# Antibody edits against the SWIB/MDM2 domain of Tma64

An arginine on one of the target's helices meets both antibody chains in the starting design, lying against a phenylalanine from each and pairing with a light-chain aspartate. The target is the SWIB/MDM2 domain of translation machinery-associated protein 64 from Saccharomyces cerevisiae.

Target sequence: TLYKPFNLAKDLLKEVNLASHTYYTSQDIRSAVSQYISVKNLADTKDKGKVIMDDLLFDMVNKKKKVLNASRIIARGEILHPLLTN

Starting antibody Fv: VH: QVQLQQSGPRLVRPSQTLSLTCAISGDSVSNIGATWSWIRQSPSRGLEWLGRTYSNNKGRDDYAVSVKSRITVNPDTSRNQFTLQLNSVTPEDTALYYCARAEYGDKGFGEYFTYWGQGTLVTVSS VL: QSALTQPASVSGSPGQSITISCTGTSSDWVDLDFLSWYQQHPDKAPKVLLYEVSKRPSGVSSRFSGSKSGNTASLTISGLQAEDQADYHCSSDPSPNVIVFGGGTKLTVL

Folding the sequences together gives this model.
């Protein structure tokens, strides 16, 4: 399956120097997200299975919806599904 | 089918640089959906992951704390290979060295090593 | 010491089921949800058996199954065969951007 990124995803891809492609596989997106979290140092130092989302990742996961009281902390295994359903 | 073929010297003297090469067929080192790692194995330490390179961003490579000051992993797109350089070796670096291709599981994290090279036994000795 | 602890050896007879454990060693915590298992025959490179605890890549026999409970993951080999005699390694990432392996378990088929 091939993915064509929307505007927020293009910003993430640019931050990890992967914005040169028109289409991406799910493995490409997995790699890009993993690299982004590393580059921005988003891993929770207190709970290594969790990620503390920055504004860009938070908006991508929540699809720019204004979700009252939505947590910035998410399990690593729960990040990708919301991003691939775009 | 992906295959990884290793080459490099089997004897290196203390204080020298250990250099190994992993040639890739059936995939590209530039495949952004994969990562490329070096792993070594010794009786005293078992399997020990040393580091990885990402195809797209050389400056974002990850290395194990134990070797971070001495290691470099380099992709080479023109030859479709990646290399290990481990500086200032000591006899404690004697090990069987493997290159490996990794990909992510369904949840997007947790790499697992889908293909391994044949292994190169490197002895560090005078 | 590795963040993942395995028994040094296990043994079983043909036809039996055996279980190899892989236990996280500290509250600095290994994410067992991403644990993988590898089989390594003598003089051969490791081969992946399972990823994400229990998932089998194409071509891996259903005799190999995995589970986790608490801070321990388990590899179970059912219908033990002579060719299952090998070393078995678990692996996961105890922190971002790092990977660790357990110490390995030698399986002997009697």
């Amino acid at each position: 399956t091939l993915y064509k990124p929307f505007n927020l995803a293009k910003d993430l891809l640019k931050e990890v120097n992967l914005a040169s492609h028109t289409y991406y596989t799910s493995q490409d997106i997995r790699s890009a997200v993993s690299q982004y979290i590393s580059v921005k140092n988003l891993a929770d130092t207190k709970d290594k299975g969790k990620v503390i989302m920055d504004d860009l990742l938070f908006d991508m996961v929540n699809k720019k919806k204004k979700v009252l009281n939505a947590s910035r902390i998410i399990a690593r295994g729960e990040i990708l599904h919301p991003l691939l359903t775009n | 089918q992906v295959q990884l073929q290793q080459s490099g010297p089997r004897l290196v003297r203390p204080s020298q640089t250990l250099s190994l090469t992993c040639a890739i067929s059936g995939d590209s080192v530039s495949n952004i959906g994969a990562t490329w790692s070096w792993i070594r194995q010794s009786p005293s330490r078992g399997l020990e992951w040393l580091g990885r390179t990402y195809s797209n961003n050389k400056g974002r490579d990850d290395y194990a704390v134990s070797v971070k000051s001495r290691i470099t992993v380099n992709p080479d797109t023109s030859r479709n290979q990646f290399t290990l350089q481990l500086n200032s070796v000591t006899p404690e670096d004697t090990a069987l060295y493997y290159c490996a291709r990794a990909e992510y599981g369904d949840k997007g994290f947790g790499e697992y090593f889908t293909y391994w090279g044949q292994g190169t036994l490197v002895t560090v000795s005078s | 010491q590795s963040a993942l602890t395995q028994p040094a050896s296990v043994s079983g007879s043909p036809g039996q089921s055996i279980t190899i454990s892989c236990t996280g060693t500290s509250s600095d915590w290994v994410d067992l949800d991403f644990l993988s298992w590898y089989q390594q025959h003598p003089d051969k490179a490791p081969k992946v058996l399972l990823y994400e605890v229990s998932k089998r890549p194409s071509g891996v026999s259903s005799r190999f199954s995995g589970s986790k409970s608490g801070n321990t993951a388990s590899l179970t080999i059912s219908g033990l065969q002579a060719e299952d005699q090998a070393d078995y390694h678990c692996s996961s990432d105890p922190s971002p951007n790092v990977i660790v392996f357990g110490g390995g378990t030698k399986l002997t088929v009697l």

Every structure and outcome here comes from computation, with nothing measured. Numbering is sequential along each chain. Binder residues are marked heavy or light, and all others belong to the target. Each candidate is made from, and compared with, the best design so far, called the incumbent.

## Light D31N

Can I order light D31N without worrying about losing binding?

Prediction: Yes, binding should hold steady. The CDR-L1 aspartate only grazes target G49 and R76, and asparagine makes no lasting contact, so the charge seems dispensable. The start remains the incumbent.

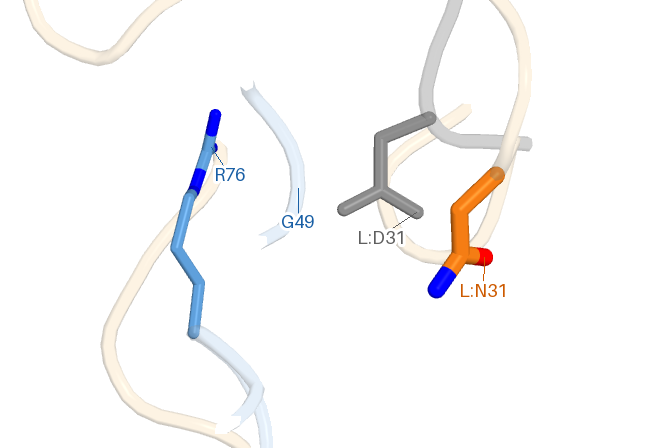
Light D31N near target G49 and R76, with the old side chain gray, the new one orange and target residues blue. Throughout, dashed lines are the polar contacts of just the one model drawn; a bond that most other predictions lack is treated as absent in the text.

## Heavy F109L; light D31N, P94E, N97K

Consider heavy F109L with light D31N, P94E and N97K. Does the set raise, lower or preserve binding?

Prediction: It preserves it. Heavy L109 reaches target V33 and L80 instead of S34, I37, R76 and I79, trading one largely nonpolar patch for another. Light N31 meets target G49, light E94 stays peripheral, and light K97 loses the asparagine's hydrogen bond to target S38. The incumbent stays.

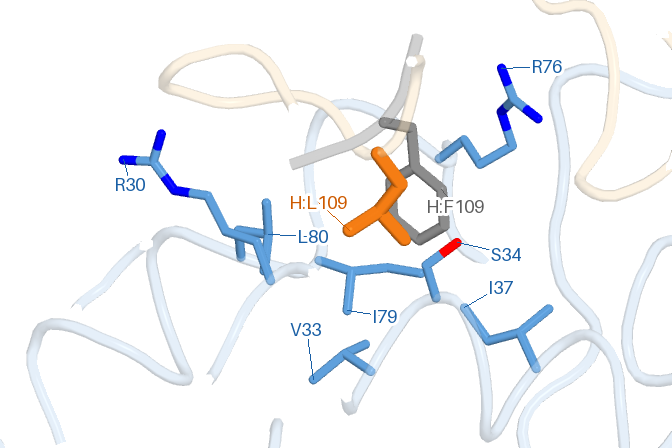
Heavy F109L among target V33, S34, I37, R76, I79 and L80.

## Heavy F109L; light D31N, P94E, P96F

I'm tempted to drop heavy F109L with light D31N, P94E and P96F. Would I miss a better binder?

Prediction: Yes, keep it; it should bind far better. In CDR-L3, light P96 rests only on target A43, whereas phenylalanine also covers S34, I37 and R76, plausibly filling space that proline leaves open. Light N31 and E94 add hydrogen bonds with target K48, and heavy L109 lies against target R30, V33, S34 and L80. All four edits carry forward.

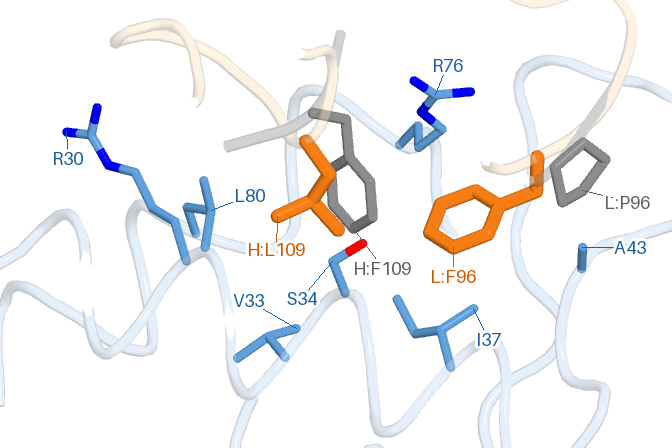
Heavy F109L and light P96F with target R30, S34, I37, A43, R76 and L80.

## Light N97K

Does light N97K strengthen the binder's hold on the target?

Prediction: Yes, it should. The asparagine hydrogen-bonds to target S34, while the longer lysine reaches N41 and both the side chain and backbone of S38. This candidate becomes the incumbent. Only light F96 separates it from the earlier four-edit candidate that merely matched the start, which points to the ring's importance.

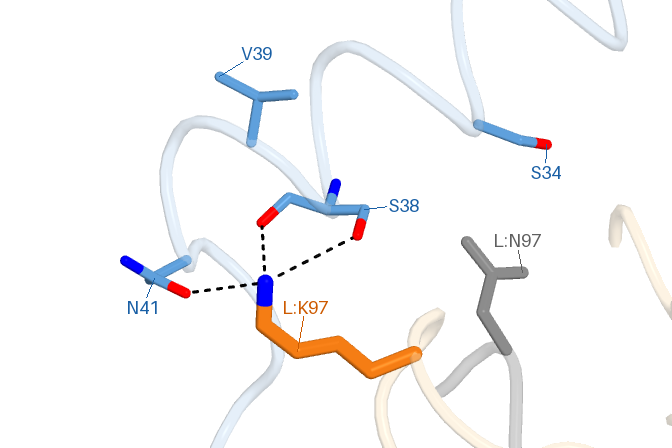
Light N97K with target S34, S38, V39 and N41.

## Light F96L

We are deciding which designs to keep: should light F96L bind worse than the incumbent?

Prediction: Yes, far worse. Leucine retains target I37 and R76 but gives up S34, V51 and S38, including a backbone hydrogen bond to the last. Hydrophobicity alone seems insufficient without the ring's breadth of contact. The phenylalanine stays.

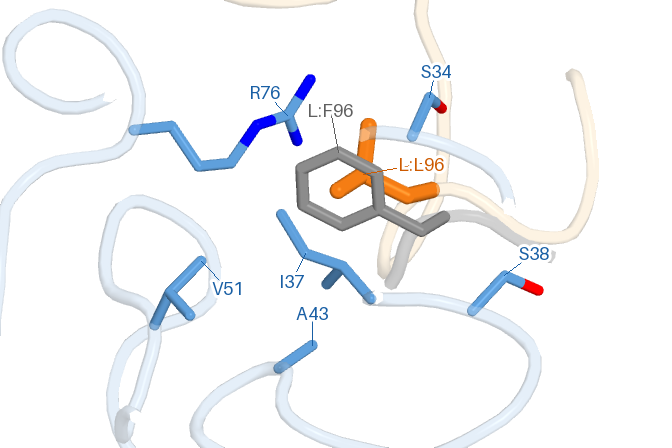
Light F96L among target S34, I37, S38, V51 and R76.

## Heavy Y104S, D106E; light F96I, K97F

Can I order heavy Y104S and D106E with light F96I and K97F without risking binding?

Prediction: No, binding likely drops sharply. The pose shifts. Heavy S104 loses the tyrosine's packing against target S31 and S34, light I96 leaves target I37 and S38, and light F97 cannot supply lysine's hydrogen bonds. Heavy E106 only skims target R30. Any of these could contribute, and none is kept.

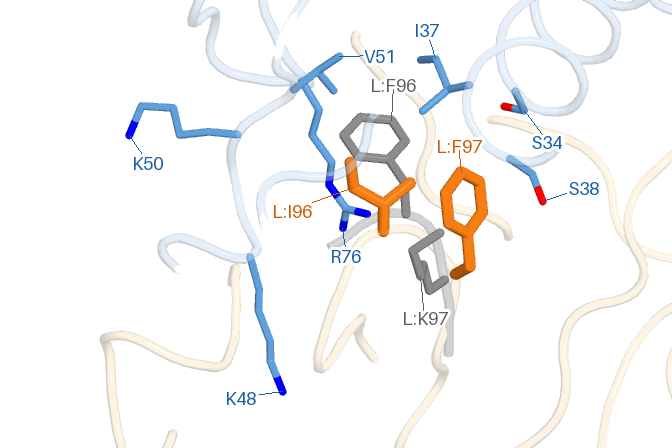
Light F96I and K97F near target S34, I37, S38 and R76, with the old binder laid onto the new pose.

## Heavy Y104L, D106E

Consider heavy Y104L with D106E. Does the pair raise, lower or preserve binding?

Prediction: It lowers it. In CDR-H3, leucine keeps target R30 and S31 but misses S34, while glutamate settles against R30. Reduced coverage of this helix may be the cost, though neither edit is tested alone. The incumbent stands.

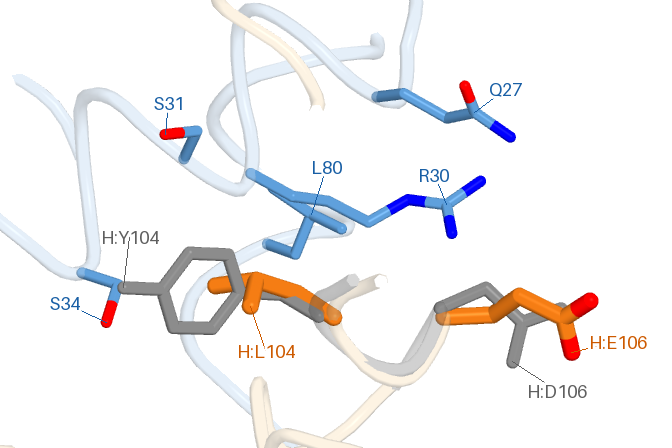
Heavy Y104L and D106E with target Q27, R30, S31, S34 and L80.

## Heavy T35S; light W29V, S95D, V98R

Would dropping heavy T35S with light W29V, S95D and V98R mean missing a better binder?

Prediction: No, drop it; binding should decline. Light D95 gains a salt bridge to target K48, but light V29 hardly reaches that lysine, where tryptophan lay against it. Light D28 also loses its packing and backbone bond there. The other two edited positions make no lasting contact. The added charge pair apparently cannot offset the losses.

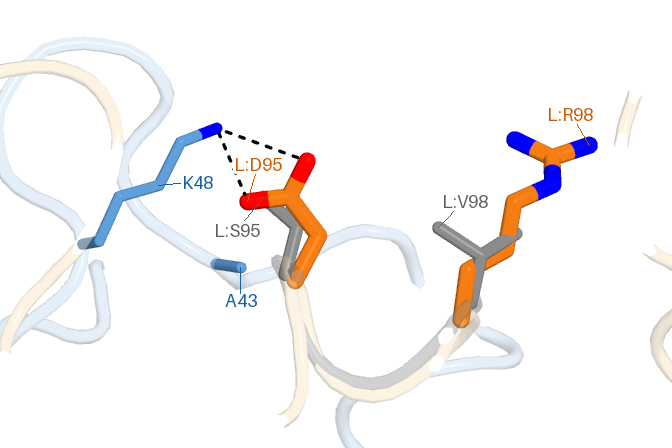
Light S95D and V98R with target A43 and K48.

## Heavy I32K, L109N; light D28Q, F96Y

Does combining heavy I32K and L109N with light D28Q and F96Y strengthen binding?

Prediction: No, binding should be much weaker. The candidate has no reliable pose, so its contacts cannot be read. In the incumbent, which stays, heavy I32, heavy L109 and light F96 touch target L18, L80 and I37 respectively. Adding polarity at all three nonpolar spots may be too costly.

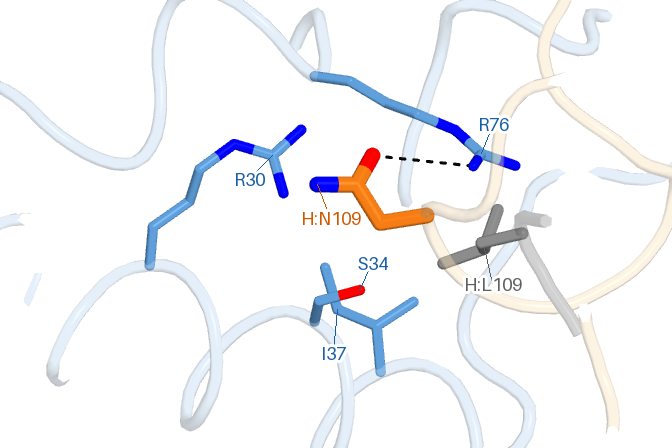
Heavy L109N near target R30, S34, I37 and R76, with the old binder laid onto the new pose.

## Heavy L109Y; light D28S, V30W, F96D

Should we expect heavy L109Y with light D28S, V30W and F96D to bind worse than the incumbent?

Prediction: Yes, far worse. Light D96, short and charged, scarcely meets the surface the ring covered. Light S28 lets go of target K46 and K48, and heavy Y109 leaves target R30 and L80 to lean on R76. Light W30 contacts target K48 and G49 instead of D47. Several anchors seem to loosen together, and nothing carries forward.

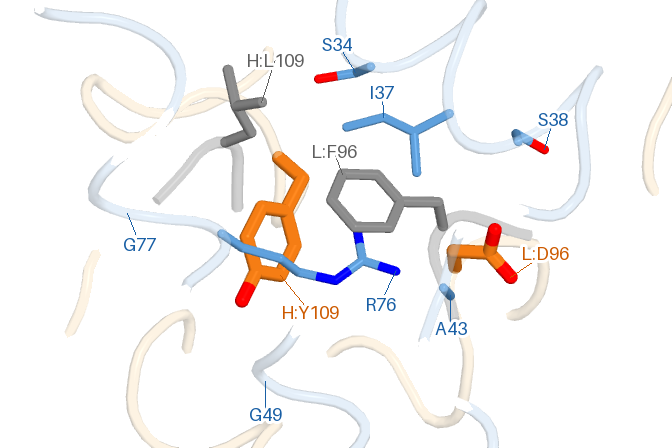
Light F96D and heavy L109Y with target S34, I37, S38, A43 and R76.

## Light D28Q

Can I order light D28Q without losing binding?

Prediction: Yes, binding should stay level. Glutamine gives up the salt bridge to target K48 but keeps the backbone pairing with it and the packing against K46 and K48. It also hydrogen-bonds to the backbone of target T45. Fit along this loop may matter more than charge. The incumbent keeps its aspartate.

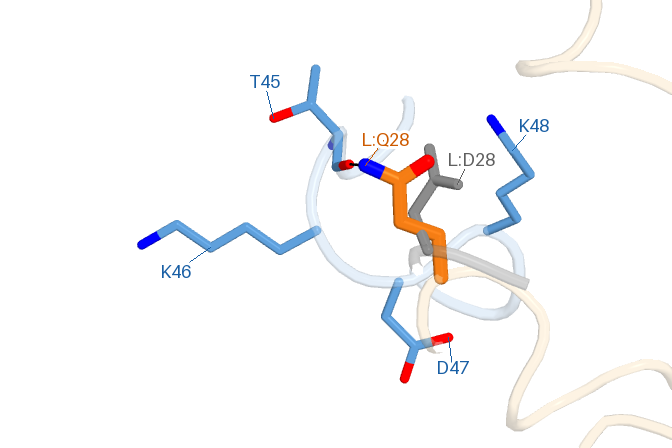
Light D28Q beside target T45, K46, D47 and K48.

## Heavy Y104W

Consider heavy Y104W. Does it raise, lower or preserve binding?

Prediction: It preserves it. Tryptophan covers target R30, S31 and S34 as tyrosine does, and extra hydrogen bonds to Q27 and S34 bring no clear benefit. Either ring seems to suit this helix face. Tyrosine stays.

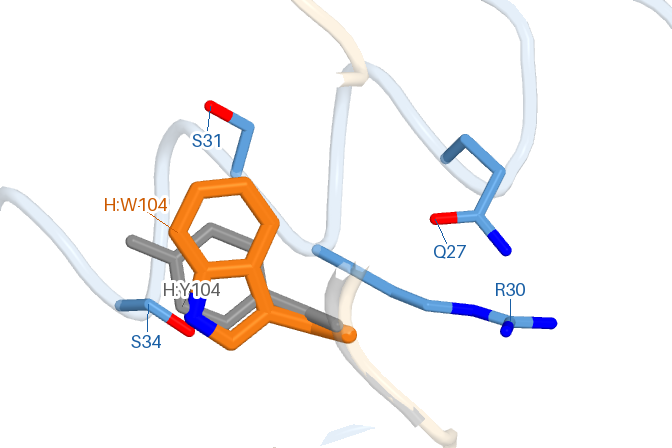
Heavy Y104W with target Q27, R30, S31 and S34.

## Heavy G108W, G110Y

I'm tempted to drop heavy G108W with G110Y from the panel. Would I miss a better binder?

Prediction: Yes, keep it; it should bind better. Heavy G108 offers only a backbone hydrogen bond to target R76, whereas tryptophan spreads over A75, R76 and G77. Heavy Y110, like the glycine it replaces, just brushes target R76. Nearby, heavy D106 gains a salt bridge to target R30. The added packing is a plausible cause, but the credit belongs to the pair, and both join the incumbent.

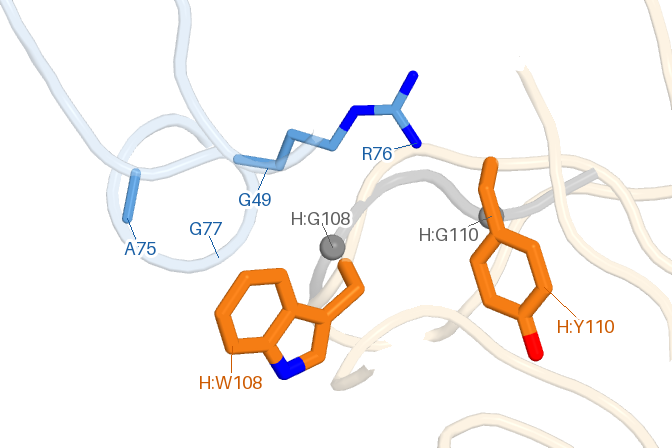
Heavy G108W and G110Y with target G49, A75, R76 and G77.

## Heavy G105D, D106W; light V30R, F96W

Do heavy G105D and D106W with light V30R and F96W tighten the binder's hold?

Prediction: No, it should weaken greatly. No dependable pose emerges, leaving the cause uncertain. The edits remove the aspartate paired with target R30, put arginine near a lysine-rich target loop and enlarge the ring at light 96. None is kept.

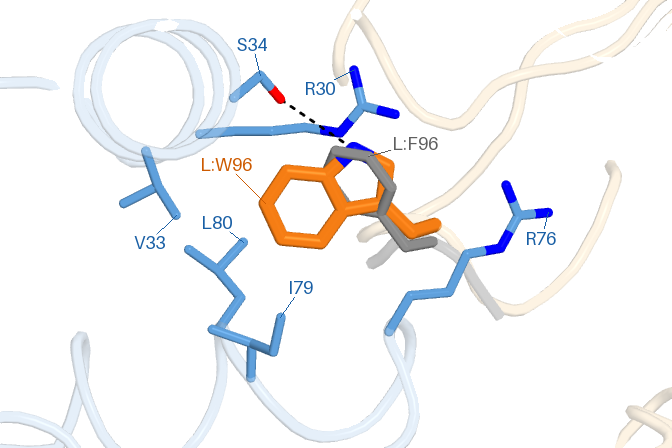
Light F96W near target R30, V33, S34, R76, I79 and L80, with the old binder laid onto the new pose.

## Heavy L109E; light S27W, W29Y, F34W

May I ask whether heavy L109E with light S27W, W29Y and F34W should bind worse than the incumbent?

Prediction: Yes, far worse. The pose is too uncertain to interpret. Glutamate may be poorly tolerated where leucine meets target I79 and L80, and three new CDR-L1 rings may disturb the fit around target K46 to G49. The incumbent remains.

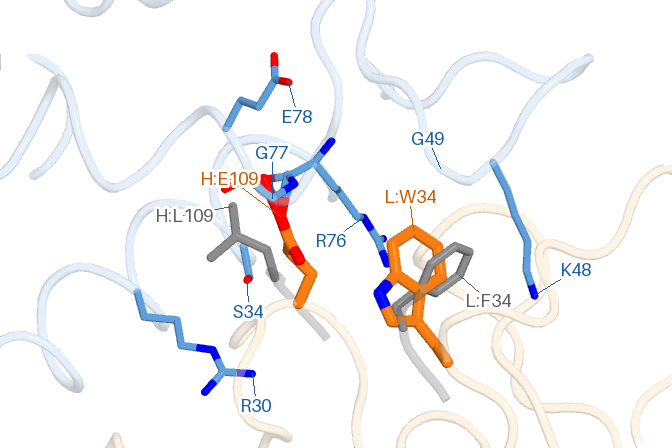
Heavy L109E and light F34W with target R30, K48, G49, R76 and G77.

## Light K97N

Can I order light K97N without worrying about binding?

Prediction: No, binding likely drops. Asparagine hydrogen-bonds to target S34 and S38 but misses N41 and the S38 backbone. This reversal supports the idea that lysine's reach helps when light F96 is its neighbor. Lysine stays.

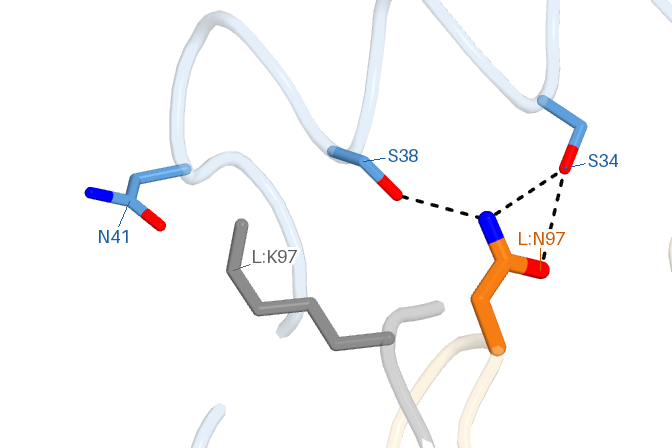
Light K97N with target S34, S38 and N41.

## Heavy S55A, E103N, W108G; light E94P

Consider heavy S55A, E103N and W108G with light E94P. Does binding rise, fall or hold?

Prediction: It falls steeply. Heavy G108 has no side chain to cover target A75, R76 and G77. The other edited positions keep much the same contacts, though heavy N56 loses hydrogen bonds to target V16 and Q35. The missing tryptophan is a likely contributor but is not isolated. The incumbent stands.

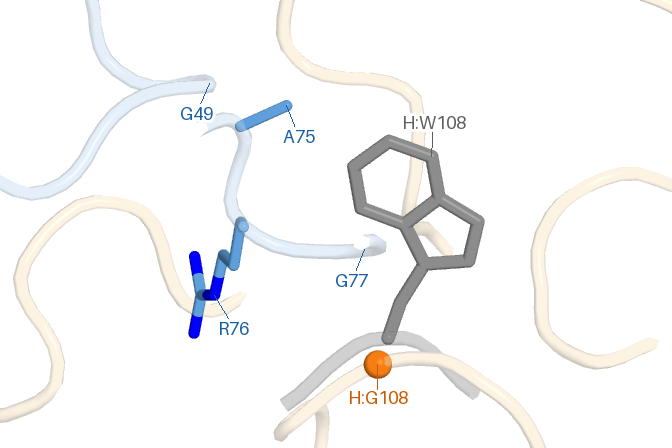
Heavy W108G with target G49, A75, R76 and G77.

## Heavy I32E, K107S

If I drop heavy I32E with K107S, am I missing a better binder?

Prediction: No, drop it; it should bind far worse. The candidate cannot be placed with confidence. Heavy I32 normally sits against target L18, Y24 and D28, so glutamate could face both nonpolar surface and a like charge. Shortening heavy K107, which rests on target G77, may also matter.

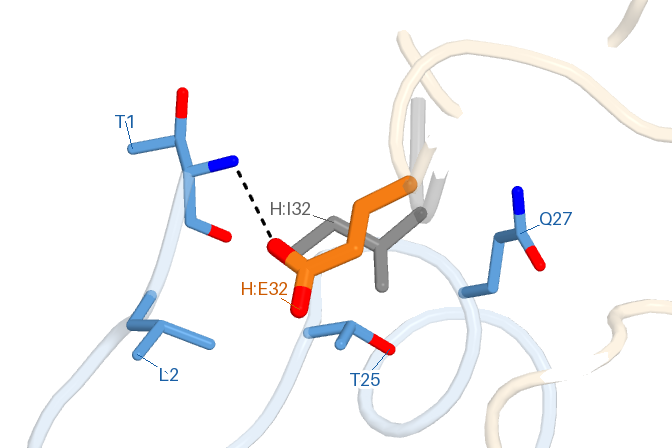
Heavy I32E near target T1, L2, T25 and Q27, with the old binder laid onto the new pose.

## Heavy Y104N; light F96Q

Does heavy Y104N with light F96Q strengthen binding?

Prediction: No, binding should weaken slightly. Heavy N104 keeps target R30 but loses Q27, S31 and S34. Light Q96 retains packing against target I37, S38 and R76, keeps the backbone bond to S38, and hydrogen-bonds to S34 and R76. That breadth may explain why this candidate fares better than the one with leucine there. Neither edit is kept.

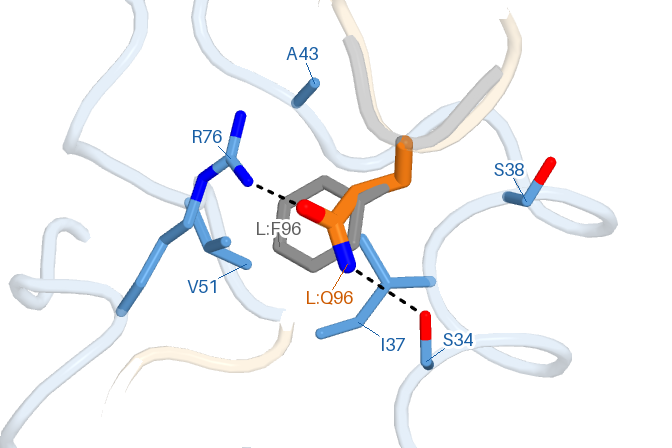
Light F96Q among target S34, I37, S38, A43, V51 and R76.

## Which design ranks highest?

The best design carries heavy G108W, F109L and G110Y with light D31N, P94E, P96F and N97K. It is predicted to bind far better than the start, with a confidently modelled interface.

Final sequence: VH: QVQLQQSGPRLVRPSQTLSLTCAISGDSVSNIGATWSWIRQSPSRGLEWLGRTYSNNKGRDDYAVSVKSRITVNPDTSRNQFTLQLNSVTPEDTALYYCARAEYGDKWLYEYFTYWGQGTLVTVSS VL: QSALTQPASVSGSPGQSITISCTGTSSDWVNLDFLSWYQQHPDKAPKVLLYEVSKRPSGVSSRFSGSKSGNTASLTISGLQAEDQADYHCSSDESFKVIVFGGGTKLTVL

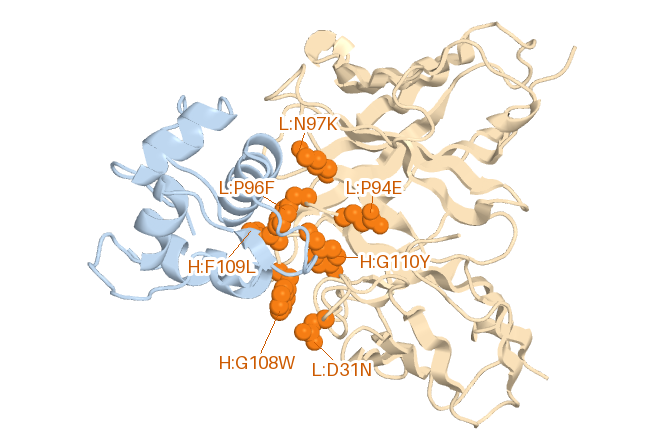
The final complex, with the target pale blue, the binder pale orange and side chains that differ from the start as orange spheres.

## What does this target want from a binder?

The predictions favor surrounding target R76. The clearest preference is phenylalanine at light 96, spanning from that arginine to target S34, I37 and S38, with lysine at light 97 reaching target N41. Light D93 supplies the arginine's salt bridge, and heavy W108, favored together with heavy Y110, covers target A75 to G77.

Elsewhere, the favored designs keep nonpolar side chains at heavy 32 and 109, although that evidence comes from combined edits. Heavy 104 accepts tyrosine or tryptophan, and even asparagine costs little in the one pairing tried. Light 28 accepts aspartate or glutamine, both of which pair with the backbone of target K48.

The predictions disfavor leucine at light 96 and asparagine at light 97. They also argue against combinations that put charge at heavy 32 or 109, strip the ring from heavy 108, or loosen the packing around target K48.